The binder covered a surface formed by a short helix, neighbouring strands and their connecting loops on the target, an unannotated protein from an Actinomycetota bacterium.

Target sequence: MVYAQSPPPNVGAREGDVVTITYNPARALVVVPAIQGLLITDATAQLAPLGLQLTISGKLNDPTIPINQIISQDPPANTEARSGSAVSVVVSGGAGDLVVPNIEGQVSSAAQQLLTTAPYNFVVTVVEEPSTTVEKGRAIRTDPVIGSPIGNAATITLVISSGSTKVLVPDVETMTEAEAQAALNSMGLVWEMRYVNVLSGDPNEGRVISQTQQPGTSVAPGSKVTLVVGRVTTP

Starting binder, an 80-residue minibinder: MSKKEELLKALEEARKNGEEDVPAAELKFYNTKKGITYDVDFYKKEVQIIIRKGKDSSRLTIPLDEFKEYIDEIVKSIES

A model of the two together, with the target as the first chain:
Amino acid sequence: MVYAQSPPPNVGAREGDVVTITYNPARALVVVPAIQGLLITDATAQLAPLGLQLTISGKLNDPTIPINQIISQDPPANTEARSGSAVSVVVSGGAGDLVVPNIEGQVSSAAQQLLTTAPYNFVVTVVEEPSTTVEKGRAIRTDPVIGSPIGNAATITLVISSGSTKVLVPDVETMTEAEAQAALNSMGLVWEMRYVNVLSGDPNEGRVISQTQQPGTSVAPGSKVTLVVGRVTTP
Amino acid sequence: MSKKEELLKALEEARKNGEEDVPAAELKFYNTKKGITYDVDFYKKEVQIIIRKGKDSSRLTIPLDEFKEYIDEIVKSIES
């Protein structure tokens, strides 16, 4: 049920009229109740029988106190105040709008500790991803991204480097050209062919004599291995 | 119009046309079960809510730029 009305008019003096002077006795002293922890509407209801008013003087983010509950009051509880006076309160904004902290490059345990403790208290899901620029075991990024607005106790994904995706160069010496190419292809490597002259009947004819990357060398996917293969020149 | 919608409209009016000494909007609500009256006045910088029950009253003063955060609590108080 809603009505709209103007405030009552003030009584004012008119030219030539007697000014009405009202002397008010000192307002009664009342004991300020404890309103910490209450919502502002409940606190206002407690103050009404005492003639005390409520003013919100500030808001402070405190993730340990629910949003809109009173953190502090002035005057303090159990002190005296005159009826009609205001109790000023600071209200919790809860966690407020946090931002995802910059944990890039931190060791996974340190990043998780920062993200799971106050003020963030995030629920962290850890995933791993290869990286050529971030050392194994260190944070690459988060989702939501670093610097994004985020709420207290939100779920966040922390992406940790698993290191470089590396492949081992196979030993292709003495394989045929086709066998060597297949072995390199199965490892995600590429090749470049070089040929050297051998005599007809040479054990190296059509076979790999040398390779530019030693067997067992750890290389990036798509790395080039040069194969030196023996070939009989035509006369 | 819901009570929340009326409060939001009054808030917008105060943001556009509010003055320090004259309310841009005045709304009155009742909780008839509890006998409580809410007089809500919207000024340039604040909202003043006088909550009355019988002879007892108290004024709740909320900064205008924070008022929206309390609307659901206020409507719940009026309707409960």
């Amino acid at each position: 049920m809603v009505y709209a009305q103007s405030p009552p008019p003030n009584v004012g003096a008119r030219e030539g009229d007697v000014v009405t002077i009202t002397y008010n006795p000192a307002r009664a002293l009342v004991v300020v109740p404890a309103i910490q922890g209450l919502l502002i509407t409940d606190a206002t209801a407690q103050l009404a029988p005492l003639g005390l008013q409520l003013t919100i003087s500030g808001k402070l983010n405190d993730p340990t106190i629910p949003i809109n509950q009173i953190i502090s009051q002035d005057p303090p509880a159990n002190t005296e105040a005159r009826s009609g006076s205001a109790v000023s309160v600071v209200v919790s904004g809860g966690a407020g709008d946090l931002v995802v902290p910059n944990i890039e490059g931190q060791v996974s345990s340190a990043a998780q500790q920062l993200l799971t403790t106050a003020p963030y208290n995030f629920v962290v899901t850890v995933v791993e991803e290869p990286s050529t620029t971030v050392e194994k075991g260190r944070a690459i990024r988060t989702d939501p991204v670093i610097g994004s607005p985020i709420g207290n106790a939100a779920t966040i994904t922390l992406v940790i480097s698993s290191g470089s995706t590396k492949v081992l160069v196979p030993d292709v010496e003495t394989m045929t050209e086709a066998e060597a190419q297949a072995a390199l292809n199965s490892m995600g490597l590429v090749w470049e062919m070089r040929y050297v002259n051998v005599l007809s009947g040479d054990p190296n004819e059509g076979r790999v004599i040398s390779q530019t990357q030693q067997p067992g060398t750890s290389v990036a996917p798509g790395s080039k291995v040069t194969l030196v293969v023996g070939r009989v020149t035509t006369p | 119009m819901s009570k929340k919608e009326e409060l939001l409209k009054a808030l917008e009016e105060a943001r556009k046309n509010g003055e320090e000494d004259v309310p841009a909007a005045e709304l009155k609500f009742y909780n008839t079960k509890k006998g409580i009256t809410y007089d809500v006045d919207f000024y340039k910088k604040e909202v003043q809510i006088i909550i009355r029950k019988g002879k007892d009253s108290s004024r709740l003063t909320i900064p205008l730029d924070e008022f929206k955060e309390y609307i659901d609590e206020i409507v719940k108080s009026i309707e409960s």

The binder's fourth strand paired with the target's Leu54 and Ile56, while its second helix lay against Ile40 and Thr41. All structures, and all gains, losses and neutral effects, were computational estimates rather than measurements. Each variant was built on and compared with the template, the best design so far.

## Variant 1

The Phe29Leu swap was classified as neutral for predicted affinity. Phe29, in the binder's first strand, had rested on the target's Val2, whereas leucine made no lasting contact. That contact appeared dispensable, and the template was unchanged.

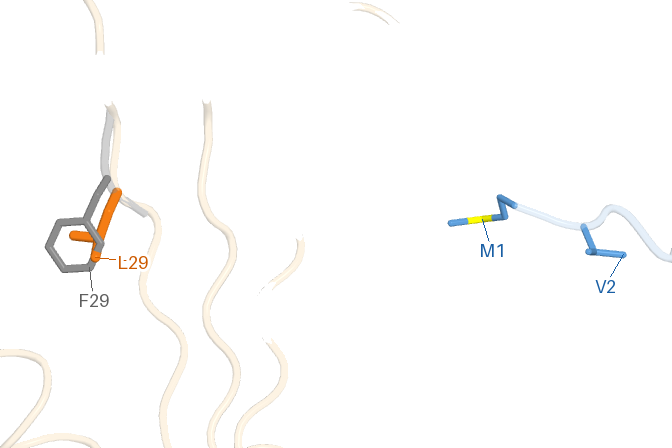
Phe29Leu near the target's Met1 and Val2, with the old side chain gray, the new one orange and target residues blue. In every panel, a dashed line is a polar contact in that particular model; the discussion ignores those that don't recur across predictions.

## Variant 2

Incorporating Phe29Tyr left predicted affinity about the same. Tyrosine kept the aromatic ring but also lost steady contact with the target's Val2, again suggesting a peripheral position. Phe29 was retained.

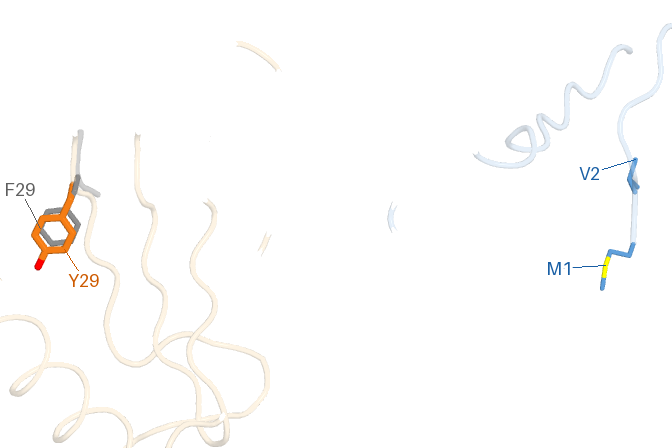
Phe29Tyr near the target's Met1 and Val2.

## Variant 3

The Glu73Asn variant was predicted to bind more weakly than the template. Glu73, in the second helix, had packed against the target's Leu39 and Thr41, hydrogen bonding to Thr41 and to the backbone of Ile40 and Thr41. Shorter, uncharged asparagine probably could not sustain this network. The variant could not be placed reliably and was discarded.

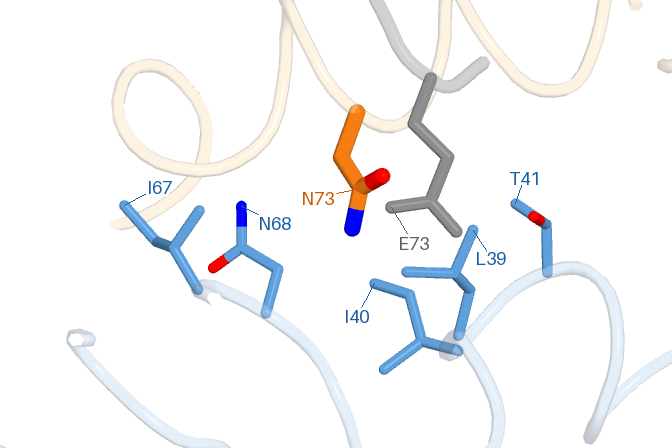
Glu73Asn with the target's Leu39, Ile40, Thr41, Ile67 and Asn68.

## Variant 4

Leu60Pro loosened the binder's modelled hold. Leu60, in the fourth strand, had nestled against the target's Ile40 and Leu54. Proline has less hydrophobic reach and tends to distort strands, which may explain why no dependable binding arrangement emerged. Leucine stayed.

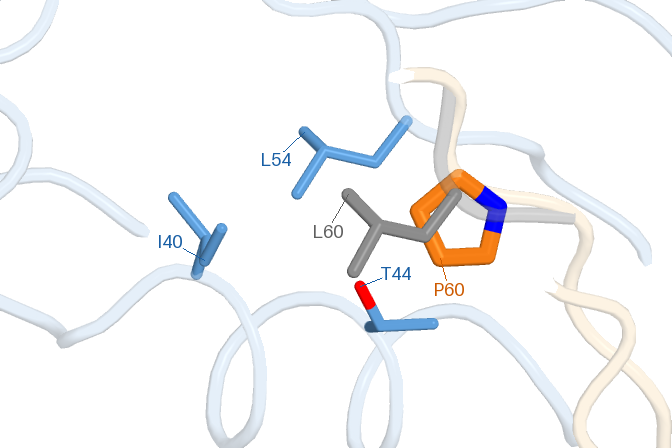
Leu60Pro laid onto the template's pose, with the target's Ile40, Thr44 and Leu54.

## Variant 5

Glu69Lys was classified as reducing predicted affinity. Glu69, in the second helix, had formed a salt bridge with the target's Lys59, and reversing its charge presumably turned attraction into repulsion. The binder's position became uncertain, and the swap was rejected.

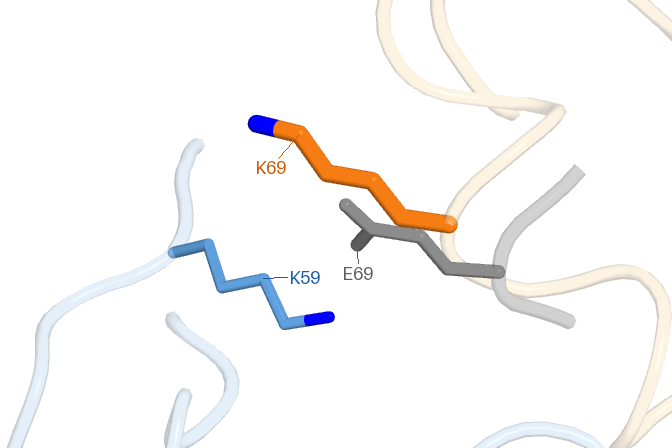
Glu69Lys with the target's Lys59.

## Variant 6

Incorporating Tyr30Leu, Ile62Glu and Glu73Asp together reduced predicted affinity. Tyr30 in the first strand had only grazed the target's Met1, but Ile62 in the fourth had packed against its Ile56. The swaps put a charge at that hydrophobic contact and shortened the side chain serving the target's Ile40 and Thr41. No reliable complex emerged, no single swap could be blamed, and none was kept.

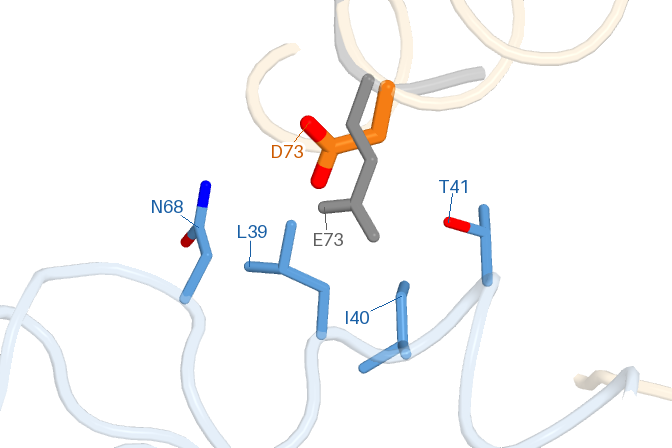
Glu73Asp laid onto the template's pose, with the target's Leu39, Ile40, Thr41 and Asn68.

## Variant 7

The Ser58Ala variant was expected to bind more weakly than the template. Ser58, in the fourth strand, had touched the target's Ala48 and hydrogen bonded to its Leu52 backbone. Alanine lacks the hydroxyl, and the resulting uncertainty in placement suggested that this bond helped anchor the strand. Serine remained.

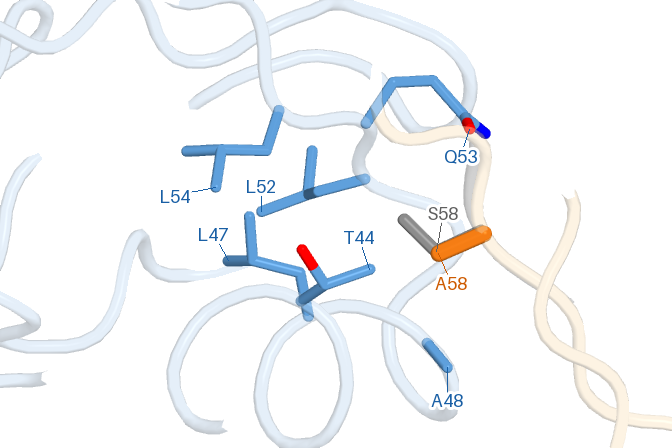
Ser58Ala with the target's Thr44, Leu47, Ala48, Leu52, Gln53 and Leu54.

## Variant 8

With Glu69Gln, the predicted hold was looser. Glutamine matches glutamate in size but cannot form a salt bridge with the target's Lys59, so the charge itself seemed to matter. The variant lacked a convincing pose and was set aside.

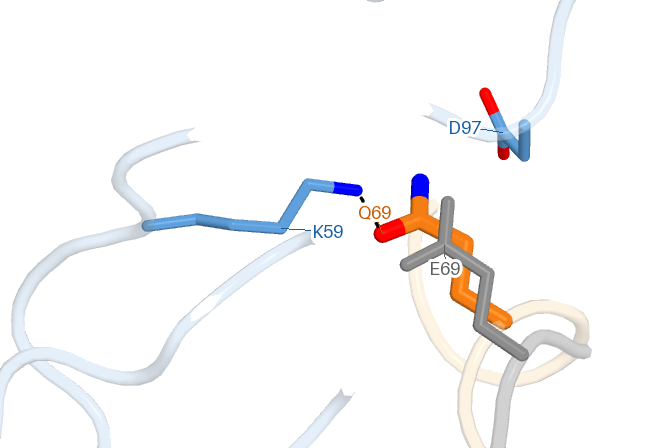
Glu69Gln with the target's Lys59 and Asp97.

## Variant 9

The combination of Glu26Ala, Glu69Asp and Ile74Lys was classified as lowering computed affinity. Glu26 in the first strand had brushed the target's Gln5, Ser6 and Pro7, and Ile74 in the second helix had skimmed its Thr41. The swaps removed an acid, shortened the partner of the target's Lys59 and replaced a hydrophobic side chain with a charged one. Their effects could not be separated, the complex was poorly defined, and the template stood.

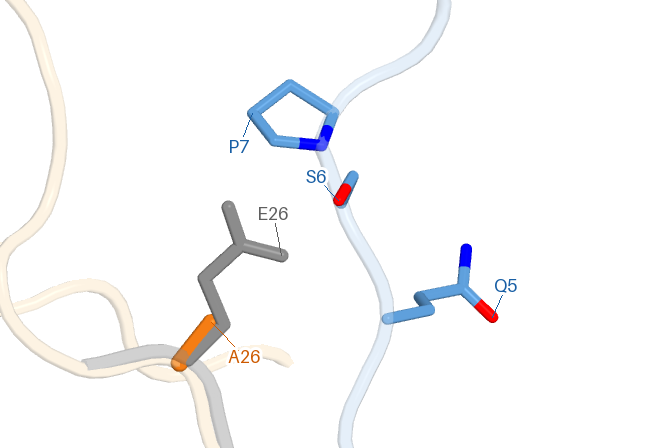
Glu26Ala laid onto the template's pose, with the target's Gln5, Ser6 and Pro7.

## Variant 10

Incorporating Arg59Asn reduced predicted affinity and left the binding mode unresolved. The binder's Arg59, in the fourth strand, had hydrogen bonded to the target's Gln53 and Leu54 through its own backbone, so these contacts did not explain the loss. Asparagine's lower preference for strands may have contributed. Arginine was kept.

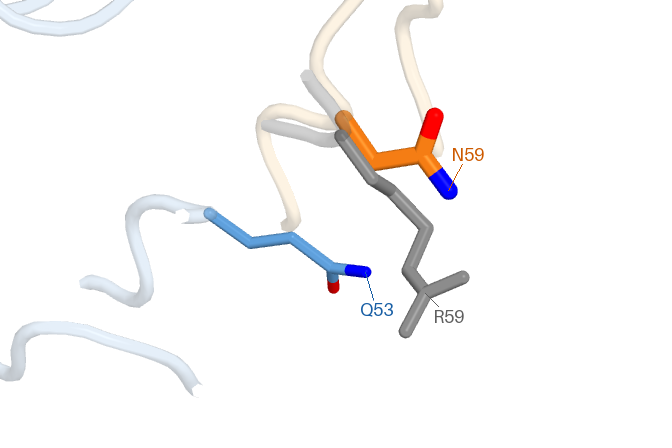
Arg59Asn with the target's Gln53.

## Variant 11

The Glu69Asp variant was predicted to bind more strongly than the template, and replaced it. Aspartate preserved the salt bridge with the target's Lys59, while its backbone gained a hydrogen bond to the target's Asn68. The shorter acid perhaps let the helix settle more snugly. The loss in variant 9 therefore probably involved Glu26Ala, Ile74Lys or both.

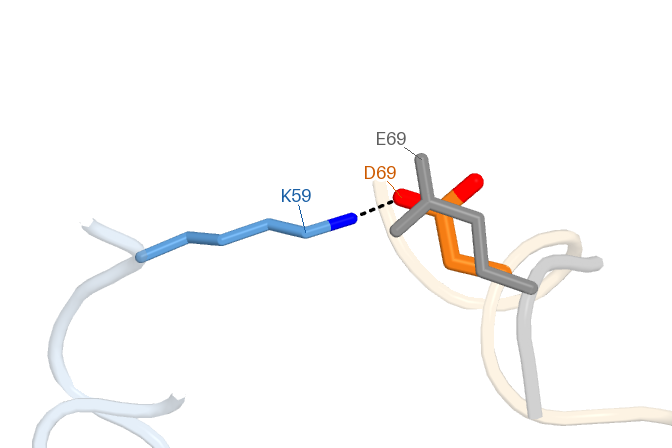
Glu69Asp with the target's Lys59.

## Variant 12

Ile51Tyr made the modelled hold much tighter and was carried forward. Ile51, in the third strand, had reached only Thr44 on the target's helix, whereas tyrosine also covered Ala45 and Ala48. These small residues probably left room for a broad ring to lie against the helix. The binder's Leu60 also gained contact with the target's Ile56.

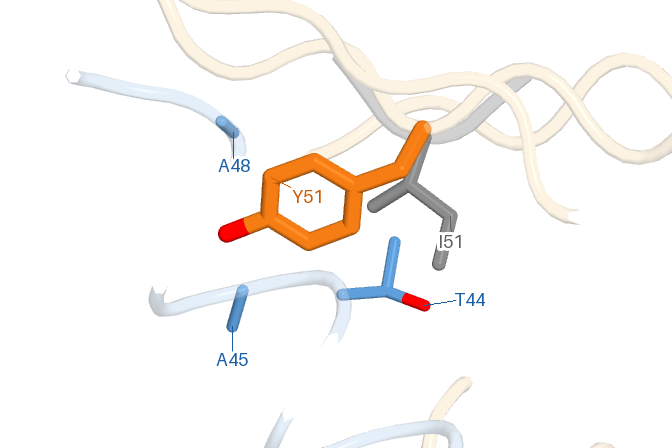
Ile51Tyr with the target's Thr44, Ala45 and Ala48.

## Variant 13

Leu60Val was classified as reducing predicted affinity. Valine kept contact with the target's Leu54 and picked up Thr44, but lost Ile40 and Ile56. Since valine suits strands well, its shorter reach into this hydrophobic patch was the likelier cause. The template retained leucine.

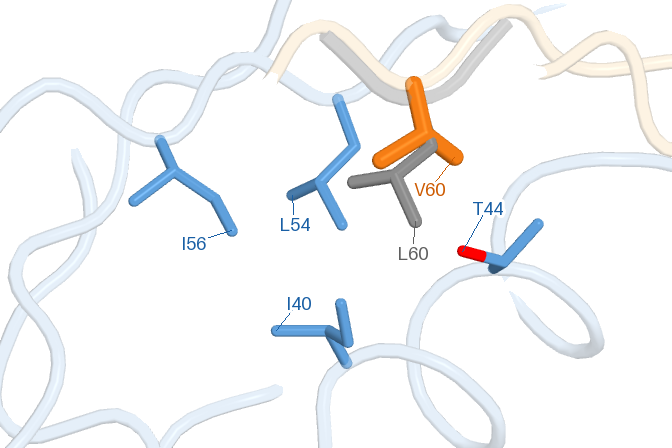
Leu60Val with the target's Ile40, Thr44, Leu54 and Ile56.

## Variant 14

Incorporating Asp69Ser lowered predicted affinity. The backbone hydrogen bond to the target's Asn68 survived, but the salt bridge with its Lys59 became an ordinary hydrogen bond. As with glutamine, polarity apparently could not substitute for negative charge, and aspartate stayed.

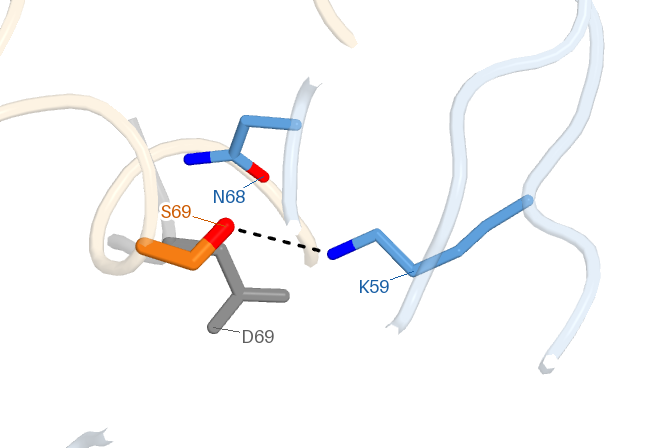
Asp69Ser with the target's Lys59 and Asn68.

## Variant 15

The variant combining Ala25Ser, Tyr51Phe and Glu66Gln was predicted to bind more strongly than the template, and all three swaps were adopted. Position 25, in the first strand, made no steady contact before or after, and position 66, in the second helix, remained marginal to the target's Ile56 and Lys59. Phe51, lacking tyrosine's hydroxyl, still covered the target's Thr44 and Ala45 but exchanged Ala48 for Thr41.

The binder's Ser58 gained packing against Thr44 and Leu47, and its Leu60 traded Ile56 for Thr44. Better packing around the target's helix was a plausible explanation, although no swap could be credited alone.

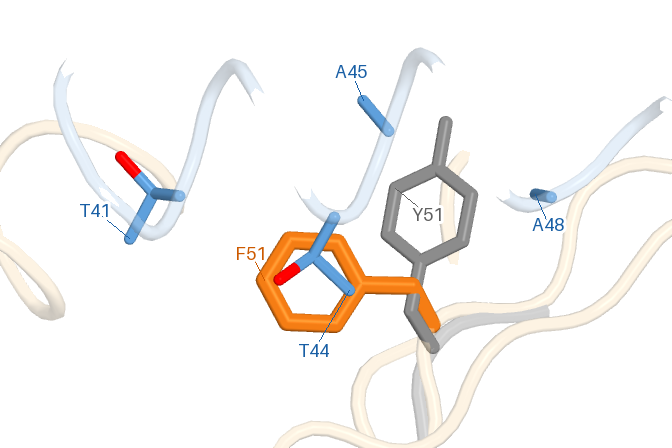
Tyr51Phe with the target's Thr41, Thr44, Ala45 and Ala48.

## What the predictions favored

The best design overall carried Ala25Ser, Ile51Phe, Glu66Gln and Glu69Asp. Its interface was modelled with confidence, and its predicted binding was far stronger than the starting binder's.

Final binder: MSKKEELLKALEEARKNGEEDVPASELKFYNTKKGITYDVDFYKKEVQIIFRKGKDSSRLTIPLDQFKDYIDEIVKSIES

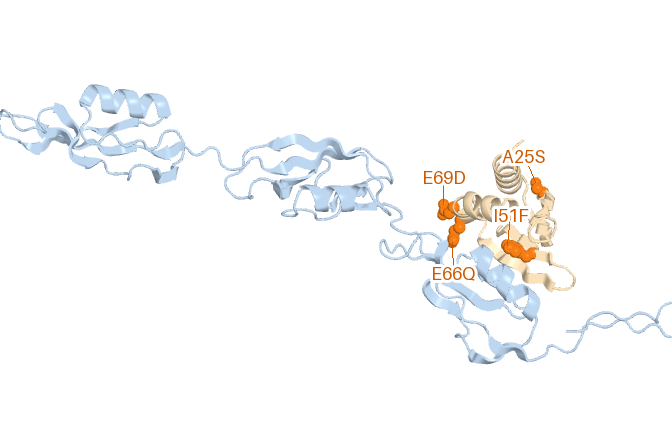
The final complex, with the target pale blue, the binder pale orange and side chains differing from the start as orange spheres.

The predictions favored a binder strand paired with the target's Leu54 and Ile56 through the backbone of Arg59 and Thr61. Along it, they preferred a hydroxyl at position 58 for the target's Leu52 backbone and leucine at 60 for its hydrophobic Ile40 and Leu54. The binder's Ile62, Pro63 and Tyr70 covered the target's Ile56, though none was tested alone.

Elsewhere they favored an aromatic ring at binder position 51 against the target's helix, an acid at 69, preferably aspartate, facing its Lys59, and glutamate at 73 to reach its Ile40 and Thr41. Position 29 tolerated both swaps tried. The changes to avoid, on these estimates, were removing the hydroxyl at 58, placing asparagine at 59, shortening the side chain at 60 or 73, and neutralizing or reversing the charge at 69.